User: The target is a RimJ/RimL family protein N-acetyltransferase from Pedobacter cryoconitis.

Target sequence: MKIEFVPEINYPGIYFRQLEKEDLQSWYSYLSIKEVYQDTSWDLSSVKDLDVLYQEYISADKDSAVRLAVIDKAANKLIGTIGFHTISTLNKSAEIAYDLSPDYWGKGIAPAICKAITSWGFSRLGLVRIQATVLETNSRSEKVLVKCGYTYEGLLKSYRTVRGTPGNFKMYAKLVETSVKLMD

Starting minibinder: MIERLTPEEQRLFIRFVRRRAEANGTDSSELEASYAARLKGAPGDTEDVPFEDEEALAAFQRFRNLRGQ

Modelled complex:
Amino acid sequence: MKIEFVPEINYPGIYFRQLEKEDLQSWYSYLSIKEVYQDTSWDLSSVKDLDVLYQEYISADKDSAVRLAVIDKAANKLIGTIGFHTISTLNKSAEIAYDLSPDYWGKGIAPAICKAITSWGFSRLGLVRIQATVLETNSRSEKVLVKCGYTYEGLLKSYRTVRGTPGNFKMYAKLVETSVKLMD
Amino acid sequence: MIERLTPEEQRLFIRFVRRRAEANGTDSSELEASYAARLKGAPGDTEDVPFEDEEALAAFQRFRNLRGQ
């Protein structure tokens, strides 16, 4: 999904921009680190696997995935990505996914980018539901979702194949805040 | 990753990649060649099998579901 503007991040020196083809090598370089992918469903063989996903990010299709680059301004460096996939304009729902370079973990960046894109998804994309599916062992992403006000909905047994083996995923969701007068 | 798809899904997926690139105004030939090399003998042995766009989309969605999000 091509976008005309990006949300602001409430974190000094970190900003979003649209992901670019030139980012794919830097993105692959930290996604290929075992510590980064081992608790996710990533199964990358080369940077070409990201190029397939990038074709979705530049699509004019309104249901195509969006992925924003997370930039450290001082270093002029790609440090993460965040976005939505499995977008349904009919149901006004999407699934959030993010990744962050391990050099930037434990600094509060992941909660900040998650909060920013979540608010943007509700206000700008008109979403009513944002969900996340988190591999059962991915306690780091689970903590980020809880900090961002996502609610646990259940365990999805054998939901996806993780590098050749079925994996269990936790479903988290956040719903758009509605007015106090929902009753008509 | 593509290797976990069925041979039919692999062919449909590669044709979807081509059609998506065409719609985007981008060249997919290098990407297609990379996947053909990984699959040795299946997609490089292209059969021109008629298919509906829905089948190609379904193969891409299965491929995408095999990736981290």
């Amino acid at each position: 999904m091509k976008i005309e503007f990006v949300p602001e991040i409430n974190y000094p020196g970190i900003y979003f921009r649209q992901l670019e083809k030139e980012d794919l090598q830097s993105w692959y370089s930290y996604l290929s680190i075992k510590e980064v992918y081992q608790d996710t469903s990533w199964d990358l063989s080369s940077v070409k696997d990201l190029d397939v996903l990038y074709q979705e990010y530049i699509s004019a299709d309104k249901d195509s995935a969006v992925r924003l680059a997370v930039i450290d301004k001082a270093a002029n460096k790609l440090i993460g990505t965040i976005g939505f996939h499995t977008i349904s304009t009919l149901n006004k729902s999407a699934e959030i996914a993010y990744d962050l370079s391990p050099d930037y973990w434990g600094k509060g960046i992941a909660p900040a980018i998650c909060k920013a894109i979540t608010s943007w998804g509700f206000s700008r994309l008109g979403l009513v539901r944002i969900q996340a599916t988190v591999l059962e062992t991915n306690s780091r992403s689970e903590k980020v979702l809880v900090k961002c006000g996502y609610t646990y909905e259940g365990l999805l047994k054998s939901y996806r194949t993780v590098r050749g083996t079925p994996g269990n995923f936790k479903m988290y969701a956040k719903l758009v805040e509605t007015s106090v007068k929902l009753m008509d | 990753m593509i290797e976990r798809l069925t041979p039919e899904e692999q062919r449909l997926f590669i044709r979807f990649v081509r059609r998506r690139a065409e719609a985007n105004g981008t060249d997919s030939s290098e990407l297609e060649a990379s996947y053909a090399a990984r699959l040795k003998g299946a997609p490089g042995d292209t059969e021109d099998v008629p298919f509906e766009d829905e089948e190609a989309l379904a193969a891409f969605q299965r491929f995408r579901n095999l990736r981290g999000q």

All structures and changes in binding here come from computation, not measurement.

In the first trial, what does Y35F/R67Y do to the binder?

Advisor: Predicted affinity is essentially unchanged. Y35F removes a hydroxyl from helix 2, and R67Y trades a positive charge for a ring in helix 3. Neither design has a reliable placement on the target, so no contacts can be assigned, and the starting design remains the baseline.

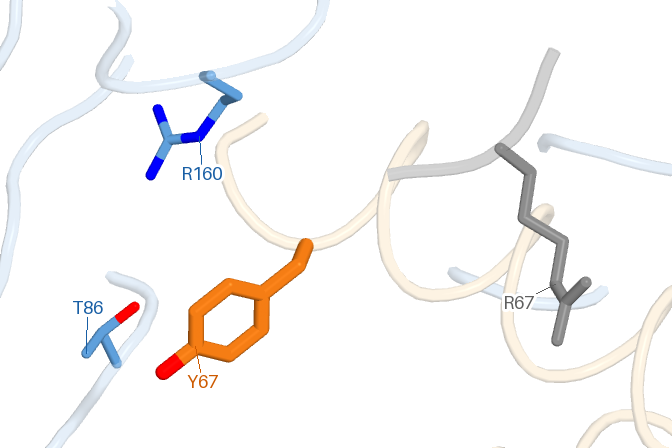
R67Y near target T86 and R160, old binder overlaid on the new pose, with the old side chain gray, the new one orange and target residues blue. In every panel, a dashed line is a polar contact in that particular model; only those that persist from model to model count as bonds in the text.

User: What about E30F in helix 2?

Advisor: Predicted affinity decreases. An acid becomes a large hydrophobic residue, but the binding mode stays uncertain and offers no explanation.

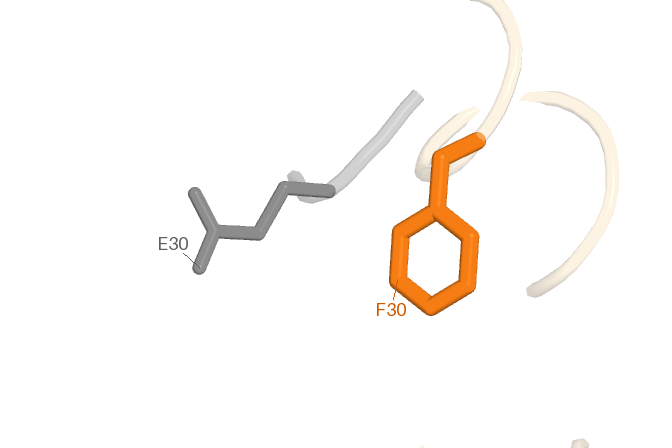
E30F, old binder overlaid on the new pose, with no target residue close enough to draw.

User: And N65D in helix 3?

Advisor: There is little change in predicted affinity. The side chain keeps its size and gains a negative charge, with placement still unresolved, so the baseline stays.

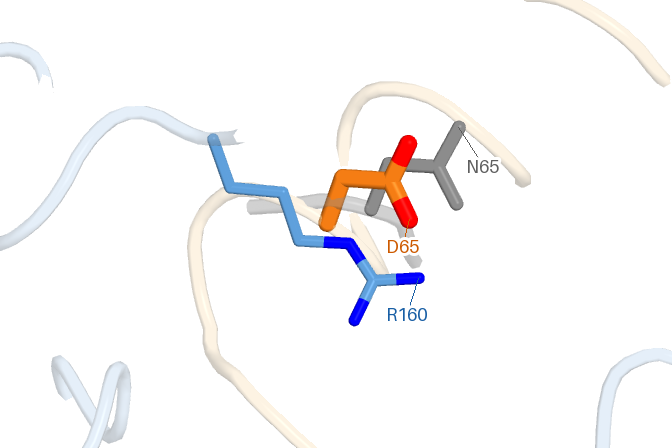
N65D with target R160.

User: What happens with F13D?

Advisor: It decreases predicted affinity. Aspartate lacks the ring's hydrophobic surface and is a poor helix former, so it may unsettle helix 1, though no trustworthy contacts support this.

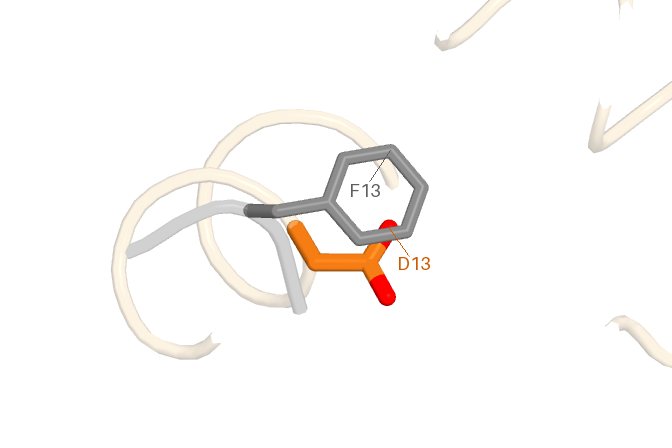
F13D, old binder overlaid on the new pose, with no target residue in range.

User: How does S34K/F60D/N65Q fare?

Advisor: Predicted affinity decreases. Helix 2 gains a positive charge, while helix 3 swaps a ring for an acid and lengthens an amide. With the pose in doubt, no one mutation can be blamed.

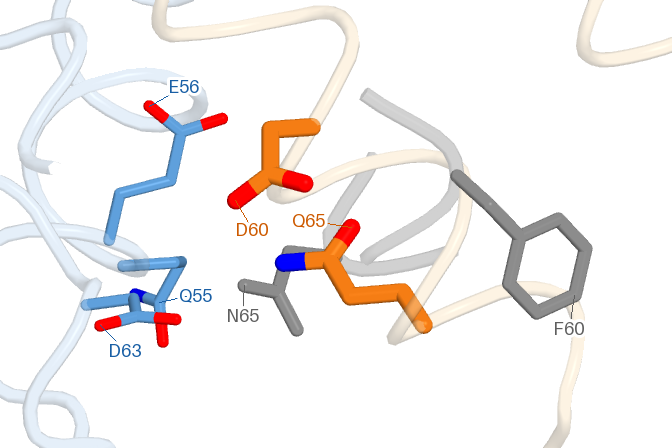
N65Q and F60D near target Q55, E56 and D63, old binder overlaid on the new pose.

User: And R4W/R20Q/E30F?

Advisor: This combination decreases predicted affinity. The opening loop and helix 1 each lose an arginine, and the pose stays unsettled. E30F is unfavorable alone, so the other mutations need not be responsible.

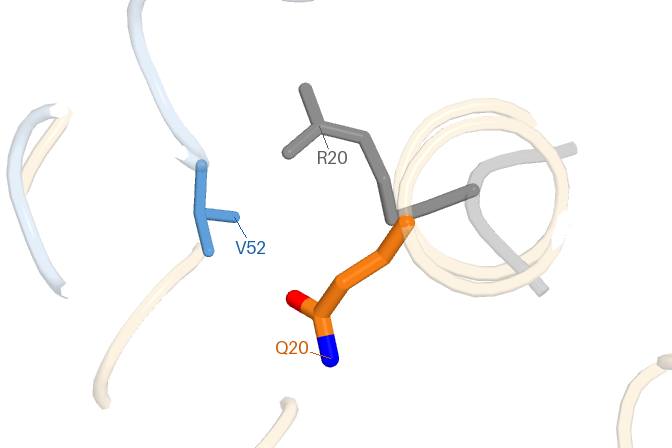
R20Q near target V52, old binder overlaid on the new pose.

User: What does V17Y do in helix 1?

Advisor: Predicted affinity decreases. Tyrosine is much bulkier than valine and may fit poorly here, but there is no dependable interface to check.

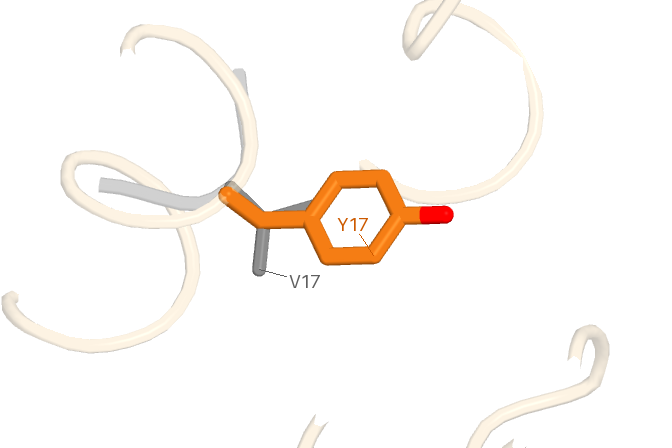
V17Y, old binder overlaid on the new pose, with no target residue nearby.

User: What about F60I?

Advisor: Predicted affinity holds about level, and the baseline is kept. The position stays hydrophobic while losing its ring, and the binder's placement remains unclear.

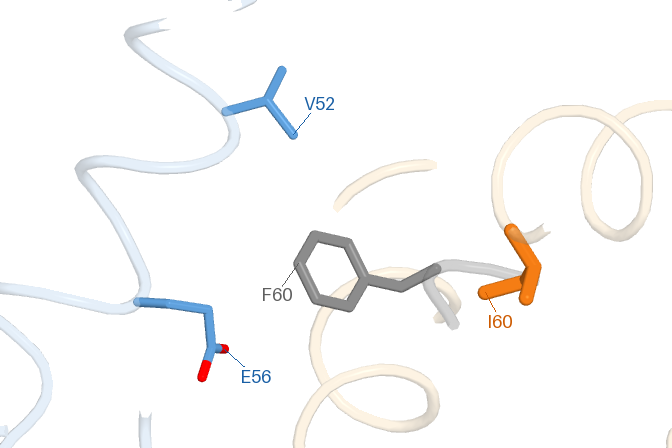
F60I with target V52 and E56.

User: How about F16D/L66V?

Advisor: The pair decreases predicted affinity. Both new residues, in helices 1 and 3 respectively, are smaller and less suited to a helix, which might matter. No reliable contacts separate their effects.

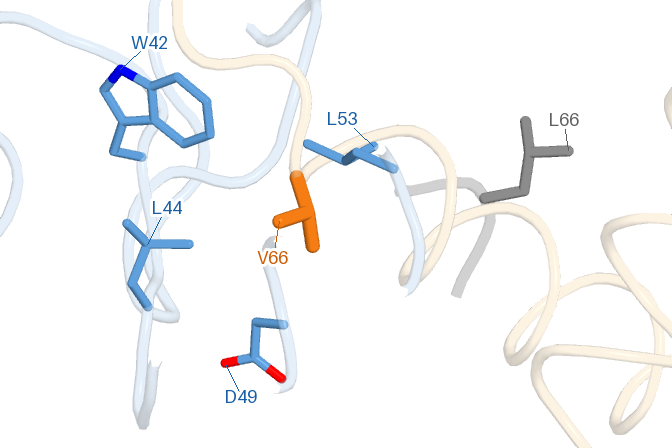
L66V near target W42, L44, D49 and L53, old binder overlaid on the new pose.

User: And F60E?

Advisor: Predicted affinity decreases. Since isoleucine is tolerated and the design with aspartate also loses ground, position 60 may prefer a hydrophobic residue, though the poses are too uncertain to show why.

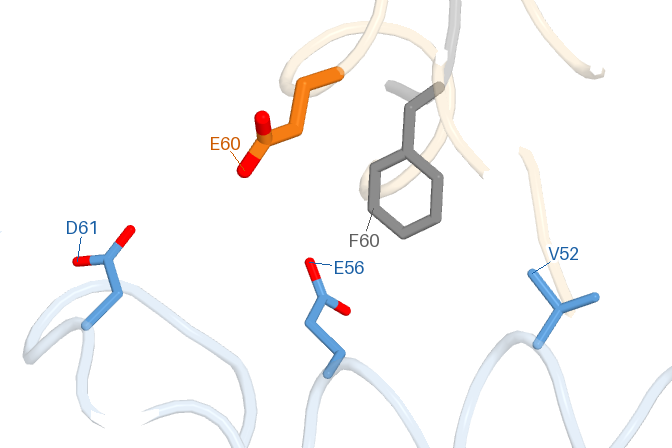
F60E with target V52, E56 and D61.

User: What comes of M1N/R38D/N65G?

Advisor: Predicted affinity stays much the same. A polar first residue, a reversed charge in helix 2 and a flexible glycine in helix 3 leave the pose undetermined, and none is retained.

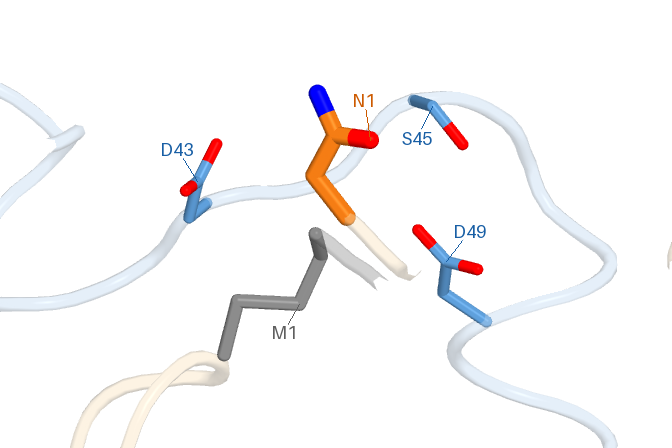
M1N with target D43, S45 and D49.

User: And F16K/R20E/Q69D?

Advisor: They decrease predicted affinity. Helix 1 trades a ring for lysine and has a charge reversed, while the tail gains an acid. Without a credible pose, the cause is unknown.

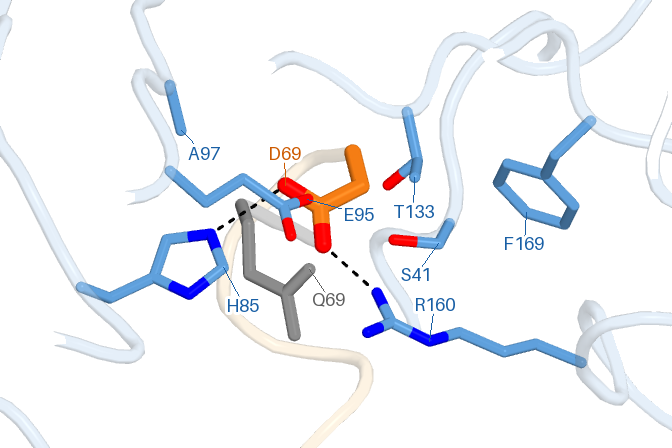
Q69D with target residues including S41, H85, E95 and R160.

User: What does M1L/E30V/F60N give?

Advisor: A decrease in predicted affinity. Losing the acid at 30 and the hydrophobic residue at 60 echoes earlier unfavorable mutations, but neither is isolated here, and placement is still ambiguous.

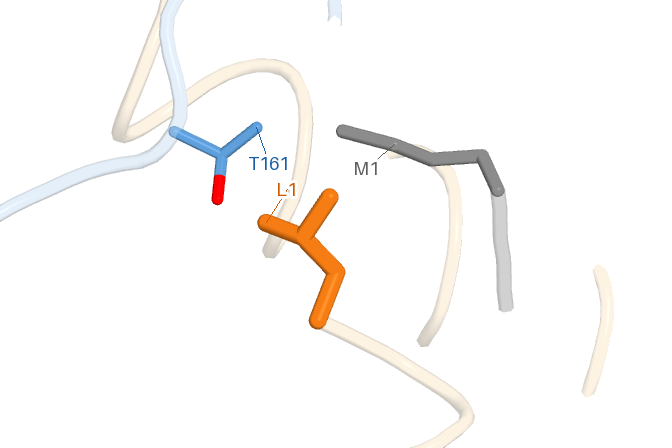
M1L near target T161, old binder overlaid on the new pose.

User: What about E8R/V17I/R67V?

Advisor: Predicted affinity increases greatly, and this becomes the baseline. The binder now has a well-defined pose. Its I17, in helix 1, packs against target V52. Its V67, in helix 3, rests on target D49 and L53 and forms a backbone-to-backbone hydrogen bond with target D43. Binder R8, also in helix 1, makes no lasting target contact.

Compact hydrophobic side chains plausibly suit V52 and L53 on the target's helix, which would fit the lack of benefit from tyrosine at either binder position. The mutations arrive together, however, so none can take the credit alone.

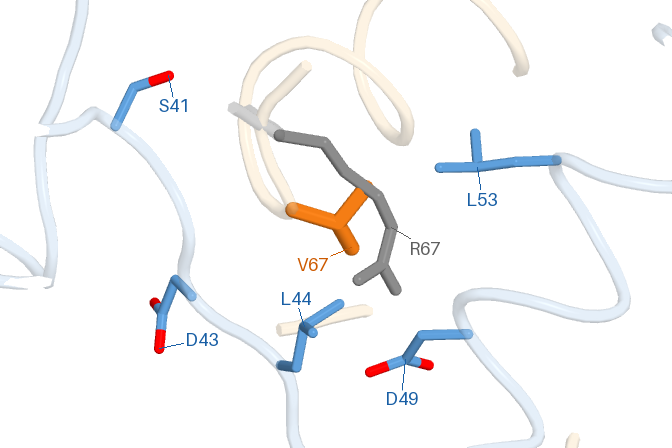
R67V with target S41, D43, L44, D49 and L53.

User: On that baseline, what does F16W do?

Advisor: Predicted affinity increases, and W16 is carried forward. Binder F16 has no steady contact with the target, whereas tryptophan packs against target E56. Binder F60 also gains contact with target L53. The larger ring probably reaches across a gap to lie on the glutamate's nonpolar stem.

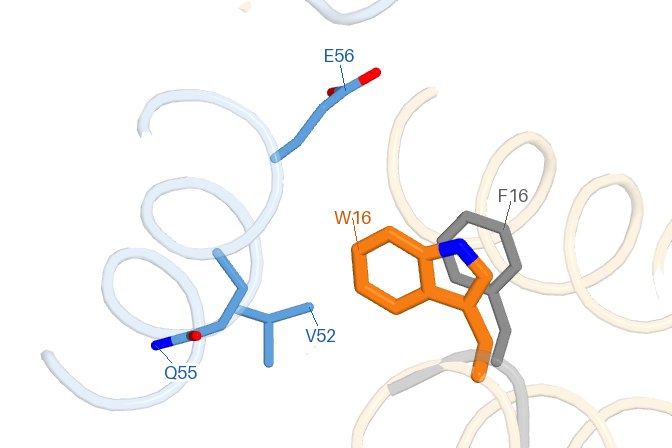
F16W with target V52, Q55 and E56.

User: And W16F/E55S/V67L?

Advisor: Predicted affinity decreases sharply, and the pose shifts. Binder residue 16 loses target E56 and only grazes V52. Binder V67 lies against target W42, D49 and L53, but L67 meets L53 and E56 instead and loses the backbone hydrogen bond to D43. The binder's own residue 55, in helix 3, has no persistent target contact in either form.

Undoing the tryptophan likely contributes, and leucine may fit less well than valine, but their shares are unknown. The baseline stands.

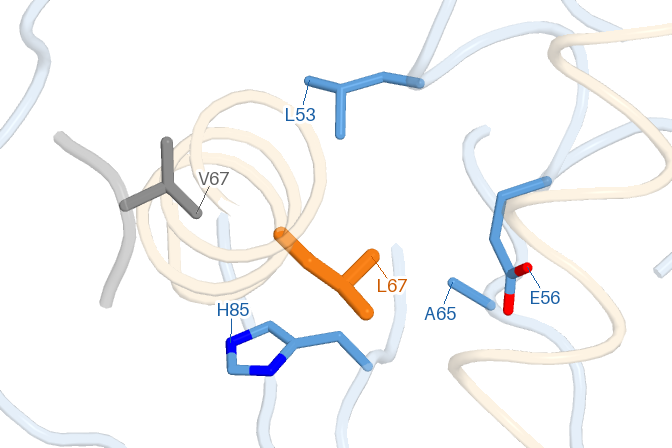
V67L near target L53, E56, A65 and H85, old binder overlaid on the new pose.

User: What happens with L66Q?

Advisor: It decreases predicted affinity, so L66 stays. The leucine only brushes target S41 and D43, while glutamine packs against W42, D43 and L53 and hydrogen bonds to the D43 backbone. Those added contacts do not explain the loss. The binder also sits differently, so the local gain may come at the expense of fit elsewhere.

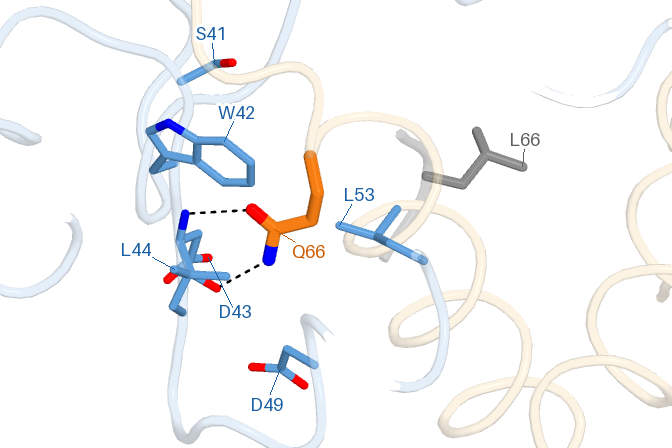
L66Q near target S41 through L44, D49 and L53, old binder overlaid on the new pose.

User: How does M1S/R11L fare?

Advisor: Predicted affinity increases, making this the baseline. Binder M1 packs against target L44 and D49, whereas the small serine just skims D43 and S45. Position 11 in helix 1 has no stable target contact as arginine or leucine. The contacts do not account for the gain, and neither mutation is tested alone.

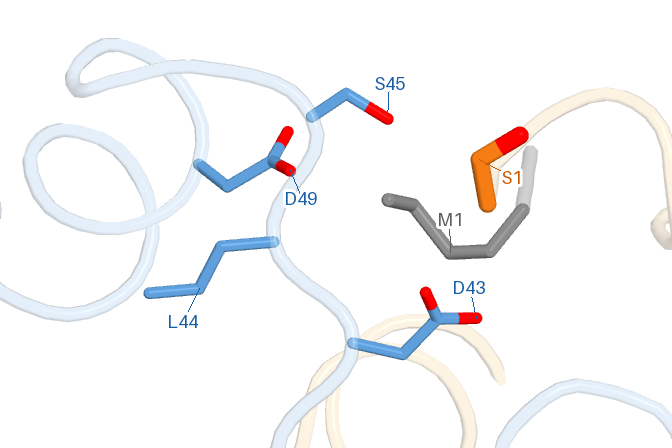
M1S with target D43, L44, S45 and D49.

User: Which design is best overall, and what does this target want?

Advisor: The best carries M1S/E8R/R11L/F16W/V17I/R67V, with a confidently modelled interface and far higher predicted affinity than the start.

Final sequence: SIERLTPREQLLFIRWIRRRAEANGTDSSELEASYAARLKGAPGDTEDVPFEDEEALAAFQRFRNLVGQ

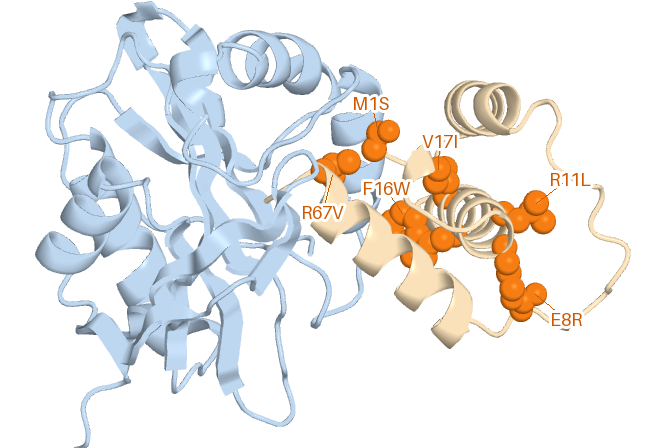
The final complex, with the target pale blue, the binder pale orange and side chains that differ from the start as orange spheres.

The predictions favor hydrophobic cover for target V52 and L53. Binder F13, I17, L31, Y35, F60 and F63 gather around V52, while F60, R64 and V67 meet L53. They favor a large ring at binder 16, where tryptophan lies on target Q55 and E56. Isoleucine at 17 and valine at 67 are favored as part of one combination, with the V67 backbone bonded to target D43.

Polar partners surround this patch. Binder R20 forms a salt bridge with target D61 and a hydrogen bond with S59, and binder R64 pairs with target E56. Binder N24 and T26 hydrogen bond to target Q55, and binder Y35 to target D49 and the K48 and D49 backbone. These roles come from the modelled structure, and none is tested alone.

The predictions disfavor acids at binder 13 and 60, tyrosine at 17 and phenylalanine at 30, although that evidence comes from uncertain poses. They also disfavor L66Q and W16F/E55S/V67L, both of which move the binder, so added contacts at one position are best judged alongside the fit of the whole interface.